Engineer: The target is a ribbon-helix-helix domain-containing protein from Alphaproteobacteria.

Target sequence: MIRKHSATLHGHRTSFSLEDEFWEELKRIAAERGLSIAGLIASIDDARAPDSNLSSALRLHVLRWHQEKNASDLR

Starting minibinder sequence: PTIEITITDENIIDSLVDAIEEIEESGKESPKGGTEYILYYTYNGELRTVVIAREYFIENDEDDVLEQVEAAAQ

Co-folded model of the target and the binder:
């Protein structure tokens, strides 16, 4: 299920839509890295390609992190 | 620290929505470290998630709303 999320970044509301599973993993990544969730989202937003949207960039970040986690957990 | 709060009291939610709108109009930058809140609530039949620094409530004179939100965390 896709849900509406917003974060106040740089004093402005930034909106994105994520499925609950991606949202939960994004929180886990932020905690593991010692970052606030707003800080993690801001860093991803700042680094994304101009023609991509934030929701997609967030999903891809979670996917990459999850792929690294699976490689580490094999065997 | 990041603290997650689920708010179900409709009166608190109404006050919270008004406070968030005022904070967004201010355009103020988040000042520093401190507590970050992730607020979960239902408004107009939609689930919402809002990430907001505690300090934004203080800077925008929303101390009363902040008190209600923090009471809900207990």
């Amino acid at each position: 299920m896709i849900r509406k999320h917003s974060a106040t970044l740089h004093g402005h509301r930034t909106s994105f839509s994520l499925e609950d599973e991606f949202w939960e993993e994004l929180k886990r990544i932020a905690a593991e890295r010692g970052l606030s969730i707003a800080g993690l989202i801001a860093s991803i937003d700042d680094a994304r390609a101009p023609d991509s949207n934030l929701s997609s960039a967030l999903r891809l970040h979670v996917l990459r992190w999850h792929q690294e986690k699976n490689a580490s957990d094999l065997r | 620290p990041t603290i997650e709060i689920t708010i179900t009291d409709e009166n608190i939610i109404d006050s919270l929505v008004d406070a968030i709108e005022e904070i967004e109009e201010s355009g103020k930058e988040s000042p520093k470290g401190g507590t970050e809140y992730i607020l979960y609530y239902t408004y107009n039949g939609e689930l919402r998630t809002v990430v907001i620094a505690r300090e934004y409530f203080i800077e925008n004179d929303e101390d009363d709303v902040l008190e209600q939100v923090e009471a809900a965390a207990q």

Analyst: All structures and outcomes here come from computation, not from experiment.

Engineer: Is the binder's Thr49→Ser variant stronger or weaker than the starting design?

Analyst: Stronger, by prediction, so it becomes the running best. Thr49, in the binder's third strand, rests against target His5 and Trp23. Serine gives up that packing but keeps the hydrogen bond to His5 and the backbone pairing with target Ser6. Binder residues 47 and 49 both gain backbone bonds to target Lys4, although binder Val51 loses one to target Thr8. Removing the methyl group may let the two strands settle together differently.

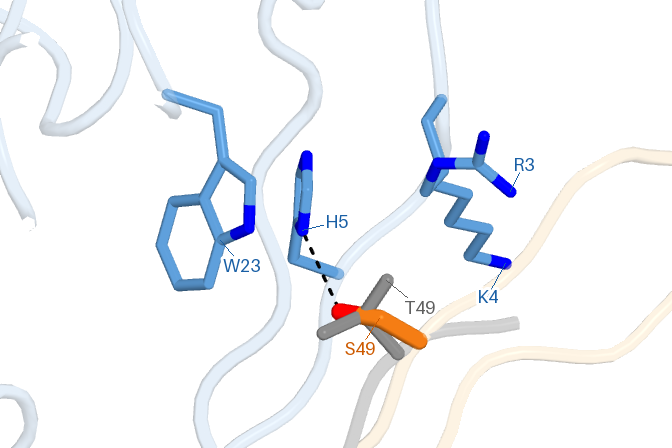
Thr49→Ser, with the old side chain in gray, the new one in orange, and target Arg3, Lys4, His5 and Trp23 in blue. Throughout, dashed lines are the polar contacts of just the one model drawn; only those that persist from model to model count as bonds in the text.

Engineer: Would Glu36→Asp, Ile38→Glu and Arg48→Lys together compromise the binder's hold?

Analyst: Yes, severely, according to the prediction, which finds no reliable bound arrangement. In the running best, second-strand Glu36 hydrogen-bonds to the backbone of target Ile37 and Ala38, while Ile38 lies against target Trp23 and Ile37. Binder Arg48 bonds through its backbone to target Arg3. A shorter reach at 36 or a charge on that hydrophobic patch could be responsible, but neither is isolated.

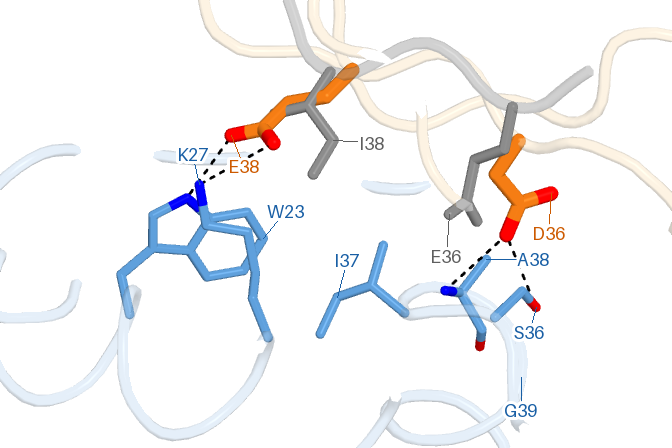
Glu36→Asp and Ile38→Glu, with target Trp23, Lys27, Ile37 and Ala38.

Engineer: I'm deciding whether to order Leu47→Glu. Does it bind better or worse than the running best?

Analyst: Neither; predicted binding is about the same, and leucine stays. Both side chains lie against target Met1 and Arg3 from the third strand. Glutamate adds a salt bridge to Arg3 but loses the backbone bond with target Lys4, so gain and loss may cancel.

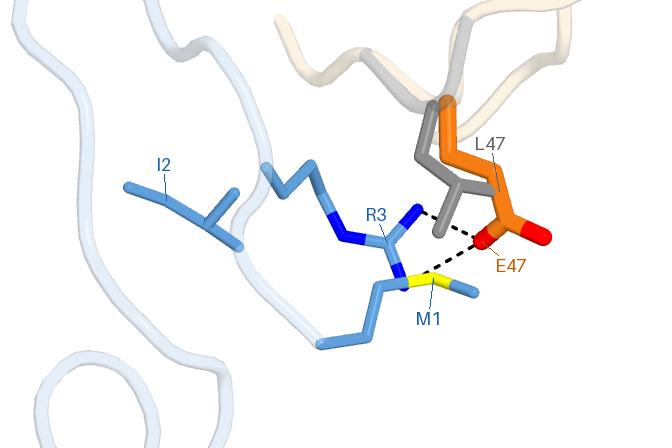
Leu47→Glu, with target Met1, Ile2 and Arg3.

Engineer: How would you categorise Glu36→Arg, Arg48→Gln and Val50→Phe: affinity-enhancing, reducing or neutral?

Analyst: Strongly affinity-reducing in the prediction, with no trustworthy placement on the target. Arginine cannot accept hydrogen bonds from the target's backbone as Glu36 can, and phenylalanine adds bulk where third-strand Val50 only grazes target Ser6. Either might matter, as might the change at 48.

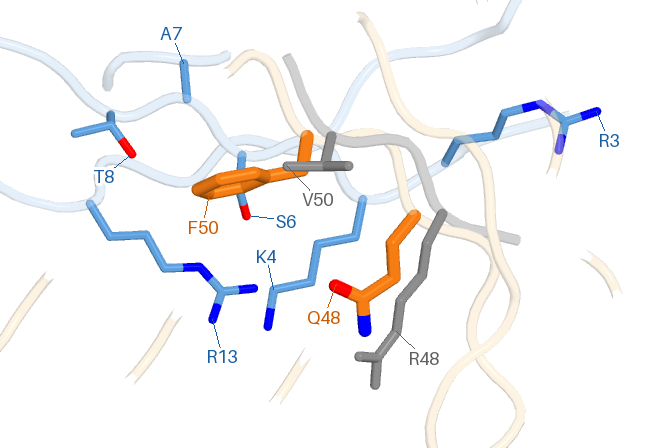
Val50→Phe and Arg48→Gln, with target Arg3, Lys4, Ser6 and Arg13.

Engineer: What does Leu47→Arg do to affinity?

Analyst: It raises predicted affinity and is carried forward. Arginine keeps leucine's contacts with target Met1 and Arg3 and the backbone pairing with Lys4. It adds a salt bridge to target Asp20 and a hydrogen bond to the backbone of target Ile2. Its long stem apparently stands in for leucine while its charged tip reaches new partners, outweighing the nearby positive charge of Arg3.

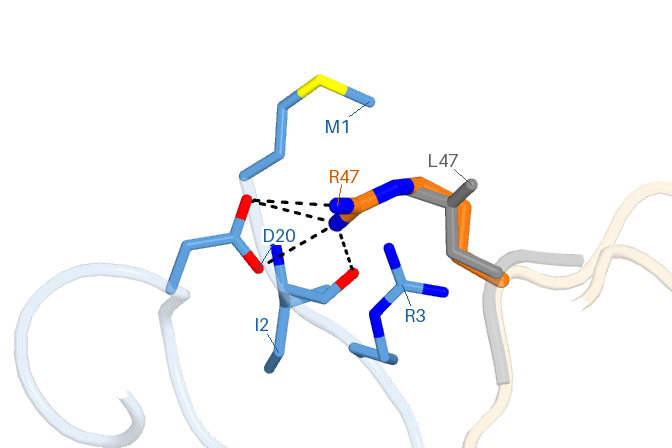
Leu47→Arg, with target Met1, Ile2, Arg3 and Asp20.

Engineer: Is a candidate with Glu36→Tyr, Arg47→Tyr and Val51→Ile stronger or weaker than the running best?

Analyst: Far weaker, as modelled. Tyr36 loses glutamate's bonds to the target backbone and finds no lasting replacement. Tyr47 still lies against target Met1 and Arg3 but loses the links to Asp20 and Ile2. Third-strand Ile51 keeps contact with target Ala7 and Trp23 while losing Ile37 and Ala38. The missing polar bonds are plausible causes, though the mutations cannot be judged separately.

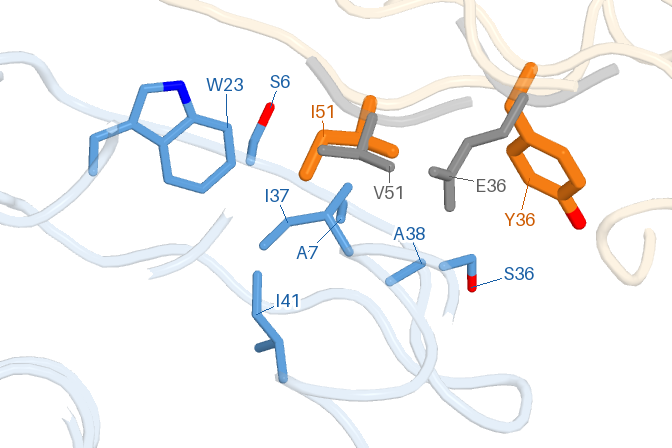
Val51→Ile and Glu36→Tyr, with target Ala7, Trp23, Ile37 and Ala38.

Engineer: Would Val50→Thr be likely to loosen the hold?

Analyst: Unlikely; the predicted hold stays about the same, so the running best is unchanged. Valine only brushes target Ser6 and Arg13, whereas threonine hydrogen-bonds to Ser6. That bond may do little more than replace one with water.

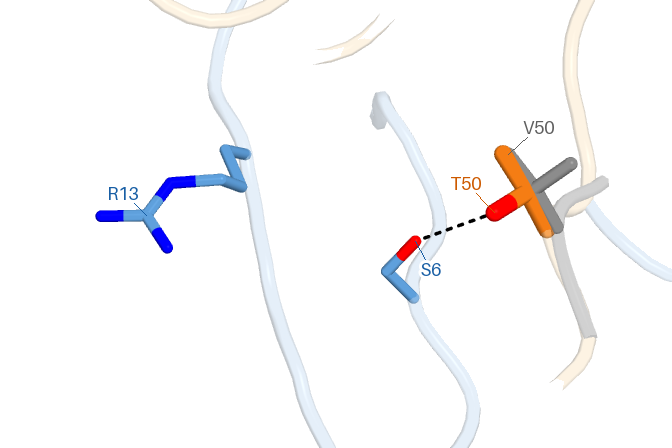
Val50→Thr, with target Ser6 and Arg13.

Engineer: If I order Lys32→Pro, should I expect better or worse binding?

Analyst: Neither; it is predicted to bind about equally and is not kept. Proline can stiffen a loop like this one, but neither residue makes lasting contact with the target.

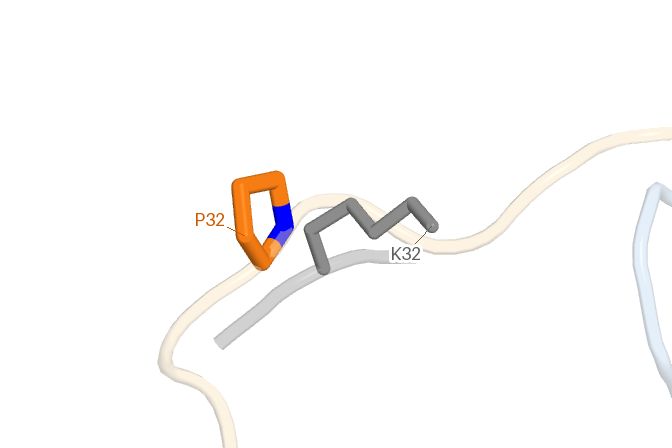
Lys32→Pro, with no target residue close enough to be drawn.

Engineer: Is Arg47→Ser affinity-enhancing, reducing or neutral?

Analyst: Affinity-reducing, by prediction, so arginine stays. Serine touches only target Arg3, losing the salt bridge to Asp20, the contact with Met1 and the bonds to Ile2 and Lys4. The neighbouring binder residues Glu46 and Arg48 lose contacts too, suggesting that the long side chain helps hold this stretch of strand in place.

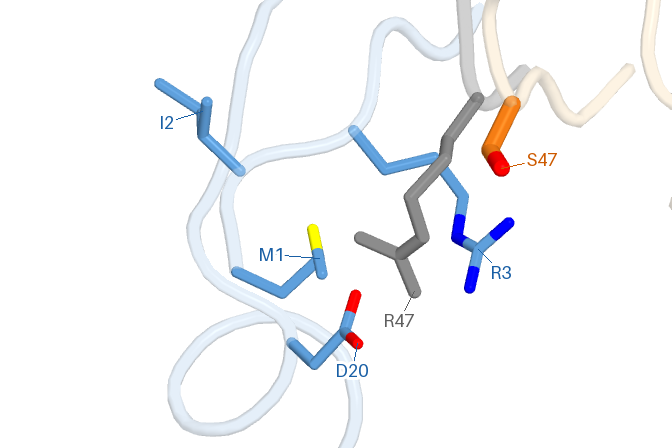
Arg47→Ser, with target Met1, Ile2, Arg3 and Asp20.

Engineer: What do Glu36→Ala, Ile38→Ser and Val50→Leu do to affinity?

Analyst: They lower predicted affinity sharply, leaving no dependable model of the complex. Alanine removes the carboxylate that bonds to the target backbone, and serine removes the hydrophobic cover over target Trp23 and Ile37. Leucine enlarges a residue that had only glancing contacts. The second-strand losses seem the likelier cause, but that is an inference.

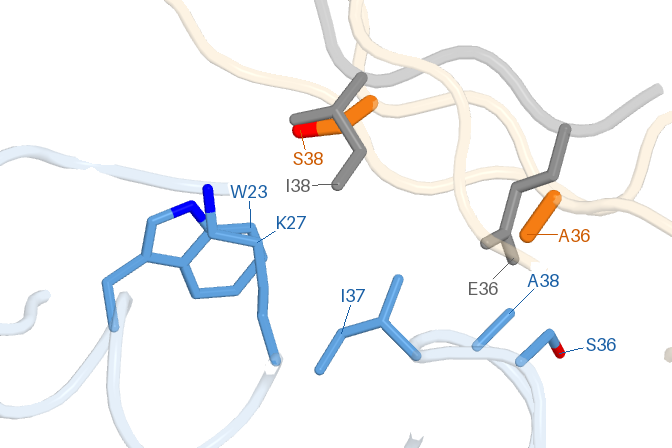
Glu36→Ala and Ile38→Ser, with target Trp23, Ser36, Ile37 and Ala38.

Engineer: Do Ile20→Leu, Val50→Thr and Tyr56→Gln make a stronger or weaker binder?

Analyst: Stronger, as computed, and all three join the running best. Thr50 hydrogen-bonds to target Ser6. In the first helix, Leu20 loses a faint contact with target Arg13; in the second, Gln56 skims target Thr8, as tyrosine did, and also Arg13. Binder Glu36 and Ser49 gain packing against target Ser36 and His5, respectively. Since Val50→Thr alone is neutral, the gain seems to need at least one of the other mutations.

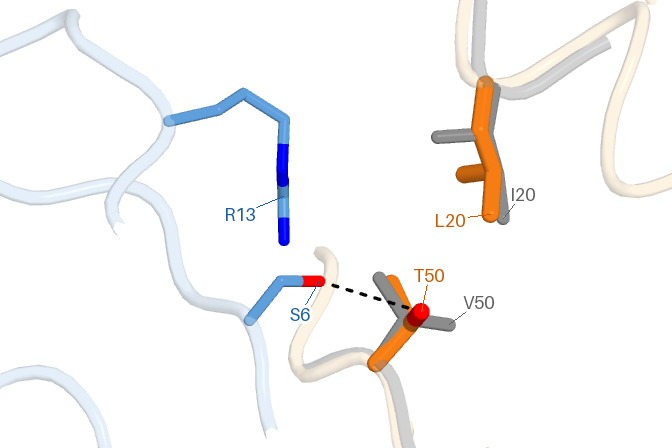
Val50→Thr and Ile20→Leu, with target Ser6 and Arg13.

Engineer: Would Glu46→Asp, Arg48→Pro and Ser49→Thr compromise the hold?

Analyst: Yes, the predicted hold is far poorer, and the binder's placement becomes uncertain. In the running best, these third-strand residues run along target Arg3 to Ser6. Proline lacks an amide hydrogen and tends to distort strands, so it may disrupt the pairing. The candidate also shortens a side chain touching target Lys4 and undoes the favorable mutation at 49, so proline cannot take all the blame.

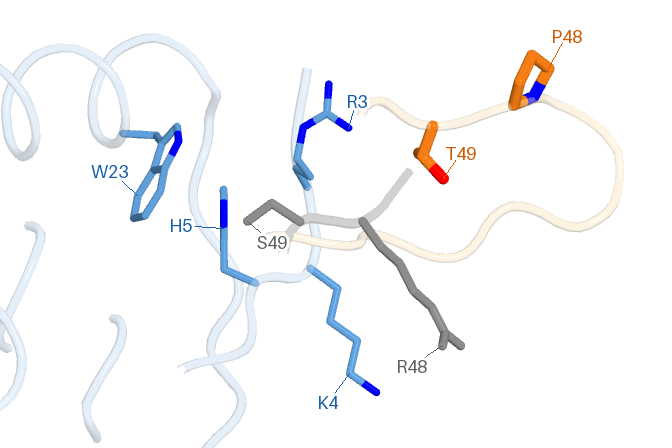
Ser49→Thr and Arg48→Pro, laid onto the earlier design's pose, with target Arg3, Lys4, His5 and Trp23.

Engineer: I'm considering ordering Ser30→Ala, Leu39→Ile and Val51→Ile together. Is binding better or worse?

Analyst: Better; predicted binding improves, making this the running best. Ile51 keeps valine's contacts with target Ala7, Trp23 and Ile37 and also reaches Ala38. Loop residue Ala30 settles against target Thr8, which serine only grazed, and binder Gln56 gains a hydrogen bond to that threonine. Position 39, in the second strand, has no stable target contact either way. Fuller hydrophobic packing may explain the gain, but the credit belongs to the set.

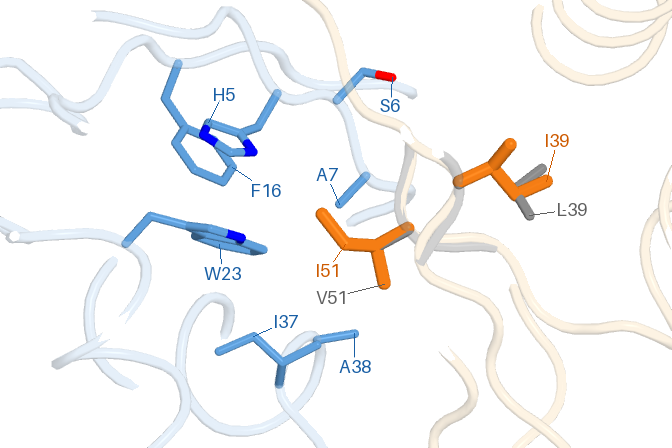
Val51→Ile and Leu39→Ile, with target Ala7, Phe16, Trp23, Ile37 and Ala38.

Engineer: How would you categorise Ser15→Asp, Glu29→Lys and Glu62→Tyr?

Analyst: Affinity-reducing, in the prediction. Loop residue Glu29 rests against target His10 and Gly11, whereas lysine only brushes Gly11. Helical positions 15 and 62 have no lasting target contact before or after. Elsewhere, binder Glu24 gains a salt bridge to target Arg13, but hydrogen bonds to target Ile37 and Thr8 disappear. These changes don't single out one mutation.

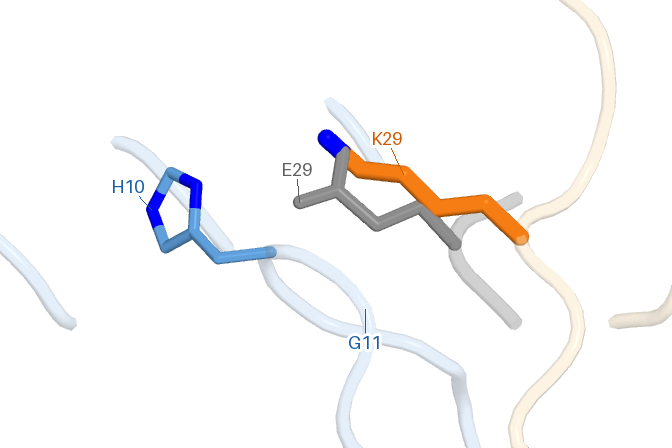
Glu29→Lys, with target His10 and Gly11.

Engineer: What does Ser15→Asp alone do to affinity?

Analyst: Nothing meaningful; computed affinity holds steady, and serine stays. Neither side chain engages the target from this spot in the first helix.

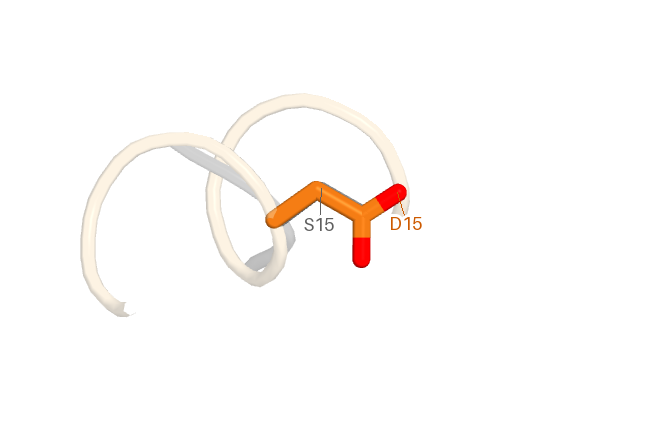
Ser15→Asp, with no target residue near enough to show.

Engineer: And is Glu62→Tyr alone stronger or weaker than the running best?

Analyst: Weaker, by prediction. Neither residue at this third-helix position holds onto the target, yet binder Gln56 loses its bond to target Thr8. The contacts don't explain how. It does mean the earlier combined loss cannot simply be assigned to Glu29→Lys.

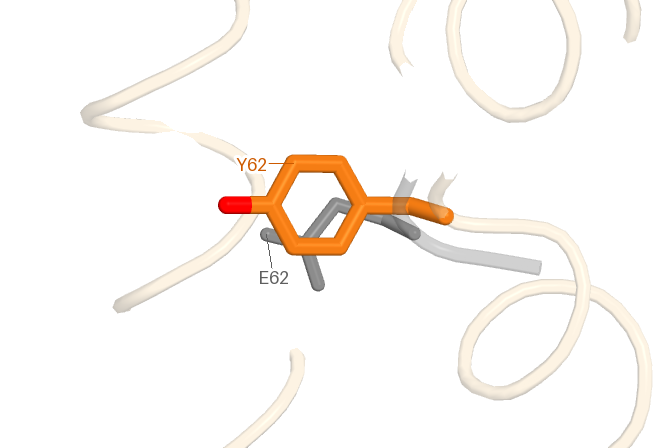
Glu62→Tyr, with no target residue close enough to be drawn.

Engineer: Would Arg47→Leu, Thr50→Ser and Ile51→Val be likely to weaken the hold?

Analyst: Yes, the hold is expected to weaken. Leu47 keeps the packing but cannot bond to target Asp20 or Ile2 as arginine does. Ser50 still bonds to target Ser6 but loses the bond Thr50 now makes to target Arg13, and Val51 falls short of target Ala38. The earlier comparison of leucine and arginine suggests that position 47 contributes.

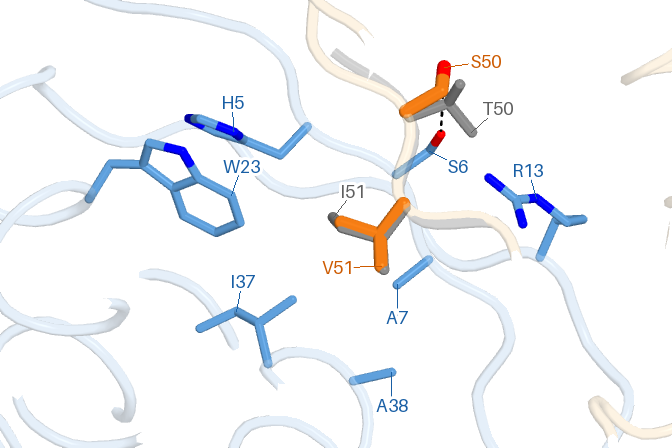
Ile51→Val and Thr50→Ser, with target Ser6, Arg13, Trp23 and Ala38.

Engineer: Before I order Gly27→Lys, does it bind better or worse?

Analyst: Neither; modelled binding is about the same, so glycine stays. This loop position skims target Gly11. Lysine adds only a light touch on target His12, while binder Glu29 loses contact with target His10.

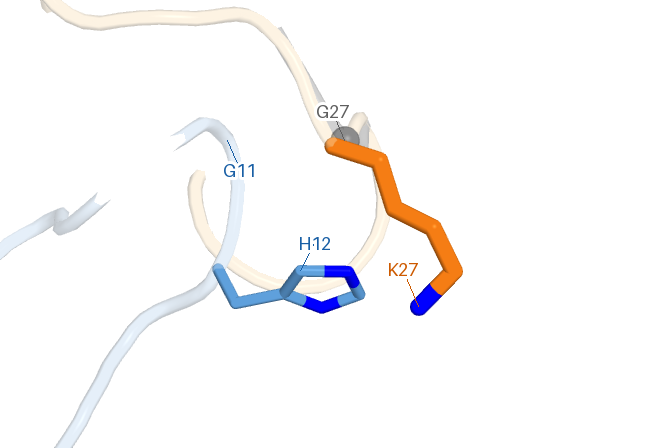
Gly27→Lys, with target Gly11 and His12.

Engineer: Are Glu4→Gln, Arg48→Asp and Ile51→Val together affinity-enhancing, reducing or neutral?

Analyst: Affinity-reducing, as predicted, so they are not kept. In the first strand, Gln4 replaces a salt bridge to target Lys27 with a hydrogen bond. Asp48 keeps the backbone bond to target Arg3, and Val51 here retains all of isoleucine's partners. The lost charge pair is a plausible cause, though the other mutations may contribute.

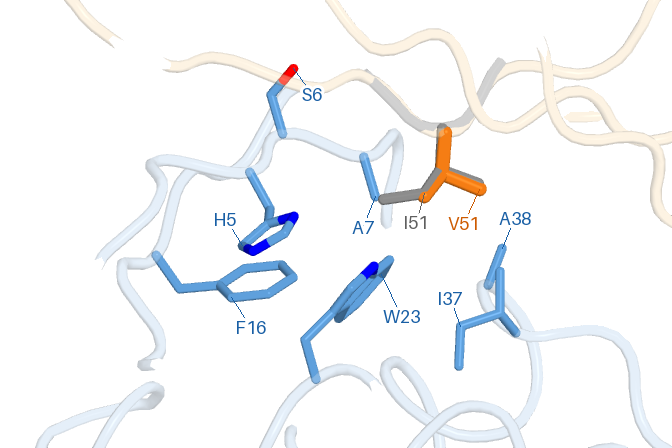
Ile51→Val, with target Ala7, Trp23, Ile37 and Ala38.

Engineer: Which design is best overall?

Analyst: The one carrying Ile20→Leu, Ser30→Ala, Leu39→Ile, Leu47→Arg, Thr49→Ser, Val50→Thr, Val51→Ile and Tyr56→Gln. It is predicted to bind far better than the starting design, and its interface is modelled with confidence.

Its sequence: PTIEITITDENIIDSLVDALEEIEESGKEAPKGGTEYIIYYTYNGERRSTIIAREQFIENDEDDVLEQVEAAAQ

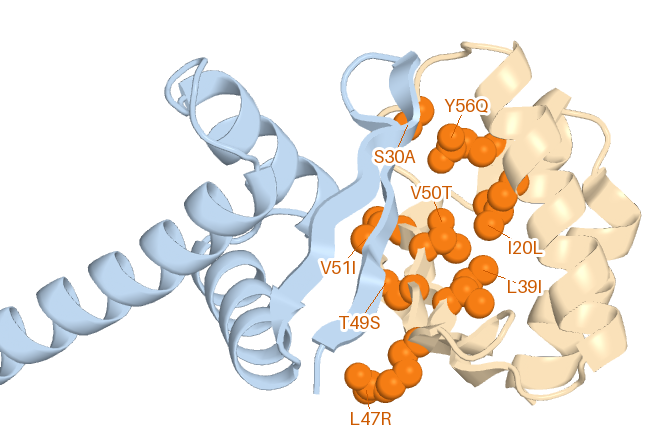
The whole final complex, with the target in pale blue, the binder in pale orange and the side chains that differ from the start as orange spheres.

Engineer: What does this target want from a binder?

Analyst: The predictions favor a third strand that pairs backbone to backbone with target Lys4 and Ser6. Single mutations support two choices there: arginine at 47, long enough to lie along target Met1 and Arg3 and positively charged to meet Asp20, and a small serine at 49, bonding to target His5.

They also favor covering target Trp23 and Ile37 with hydrophobic side chains, here binder Ile38 and Ile51. Around that patch, binder Glu36 accepts hydrogen bonds from the target backbone, Glu4 pairs with target Lys27, and Tyr40 bonds to target Trp23 and Lys27. Binder Thr50 offers a hydroxyl to target Ser6 and Arg13, while binder Ala30 and Gln56 meet target Thr8. These preferences rest on contacts and combined mutations, so they are less certain.

The predictions argue against serine at 47 and against tyrosine at 62, despite the latter's lack of direct contact. They also disfavor the combinations that replace Glu36, make position 38 polar or put proline into the pairing strand.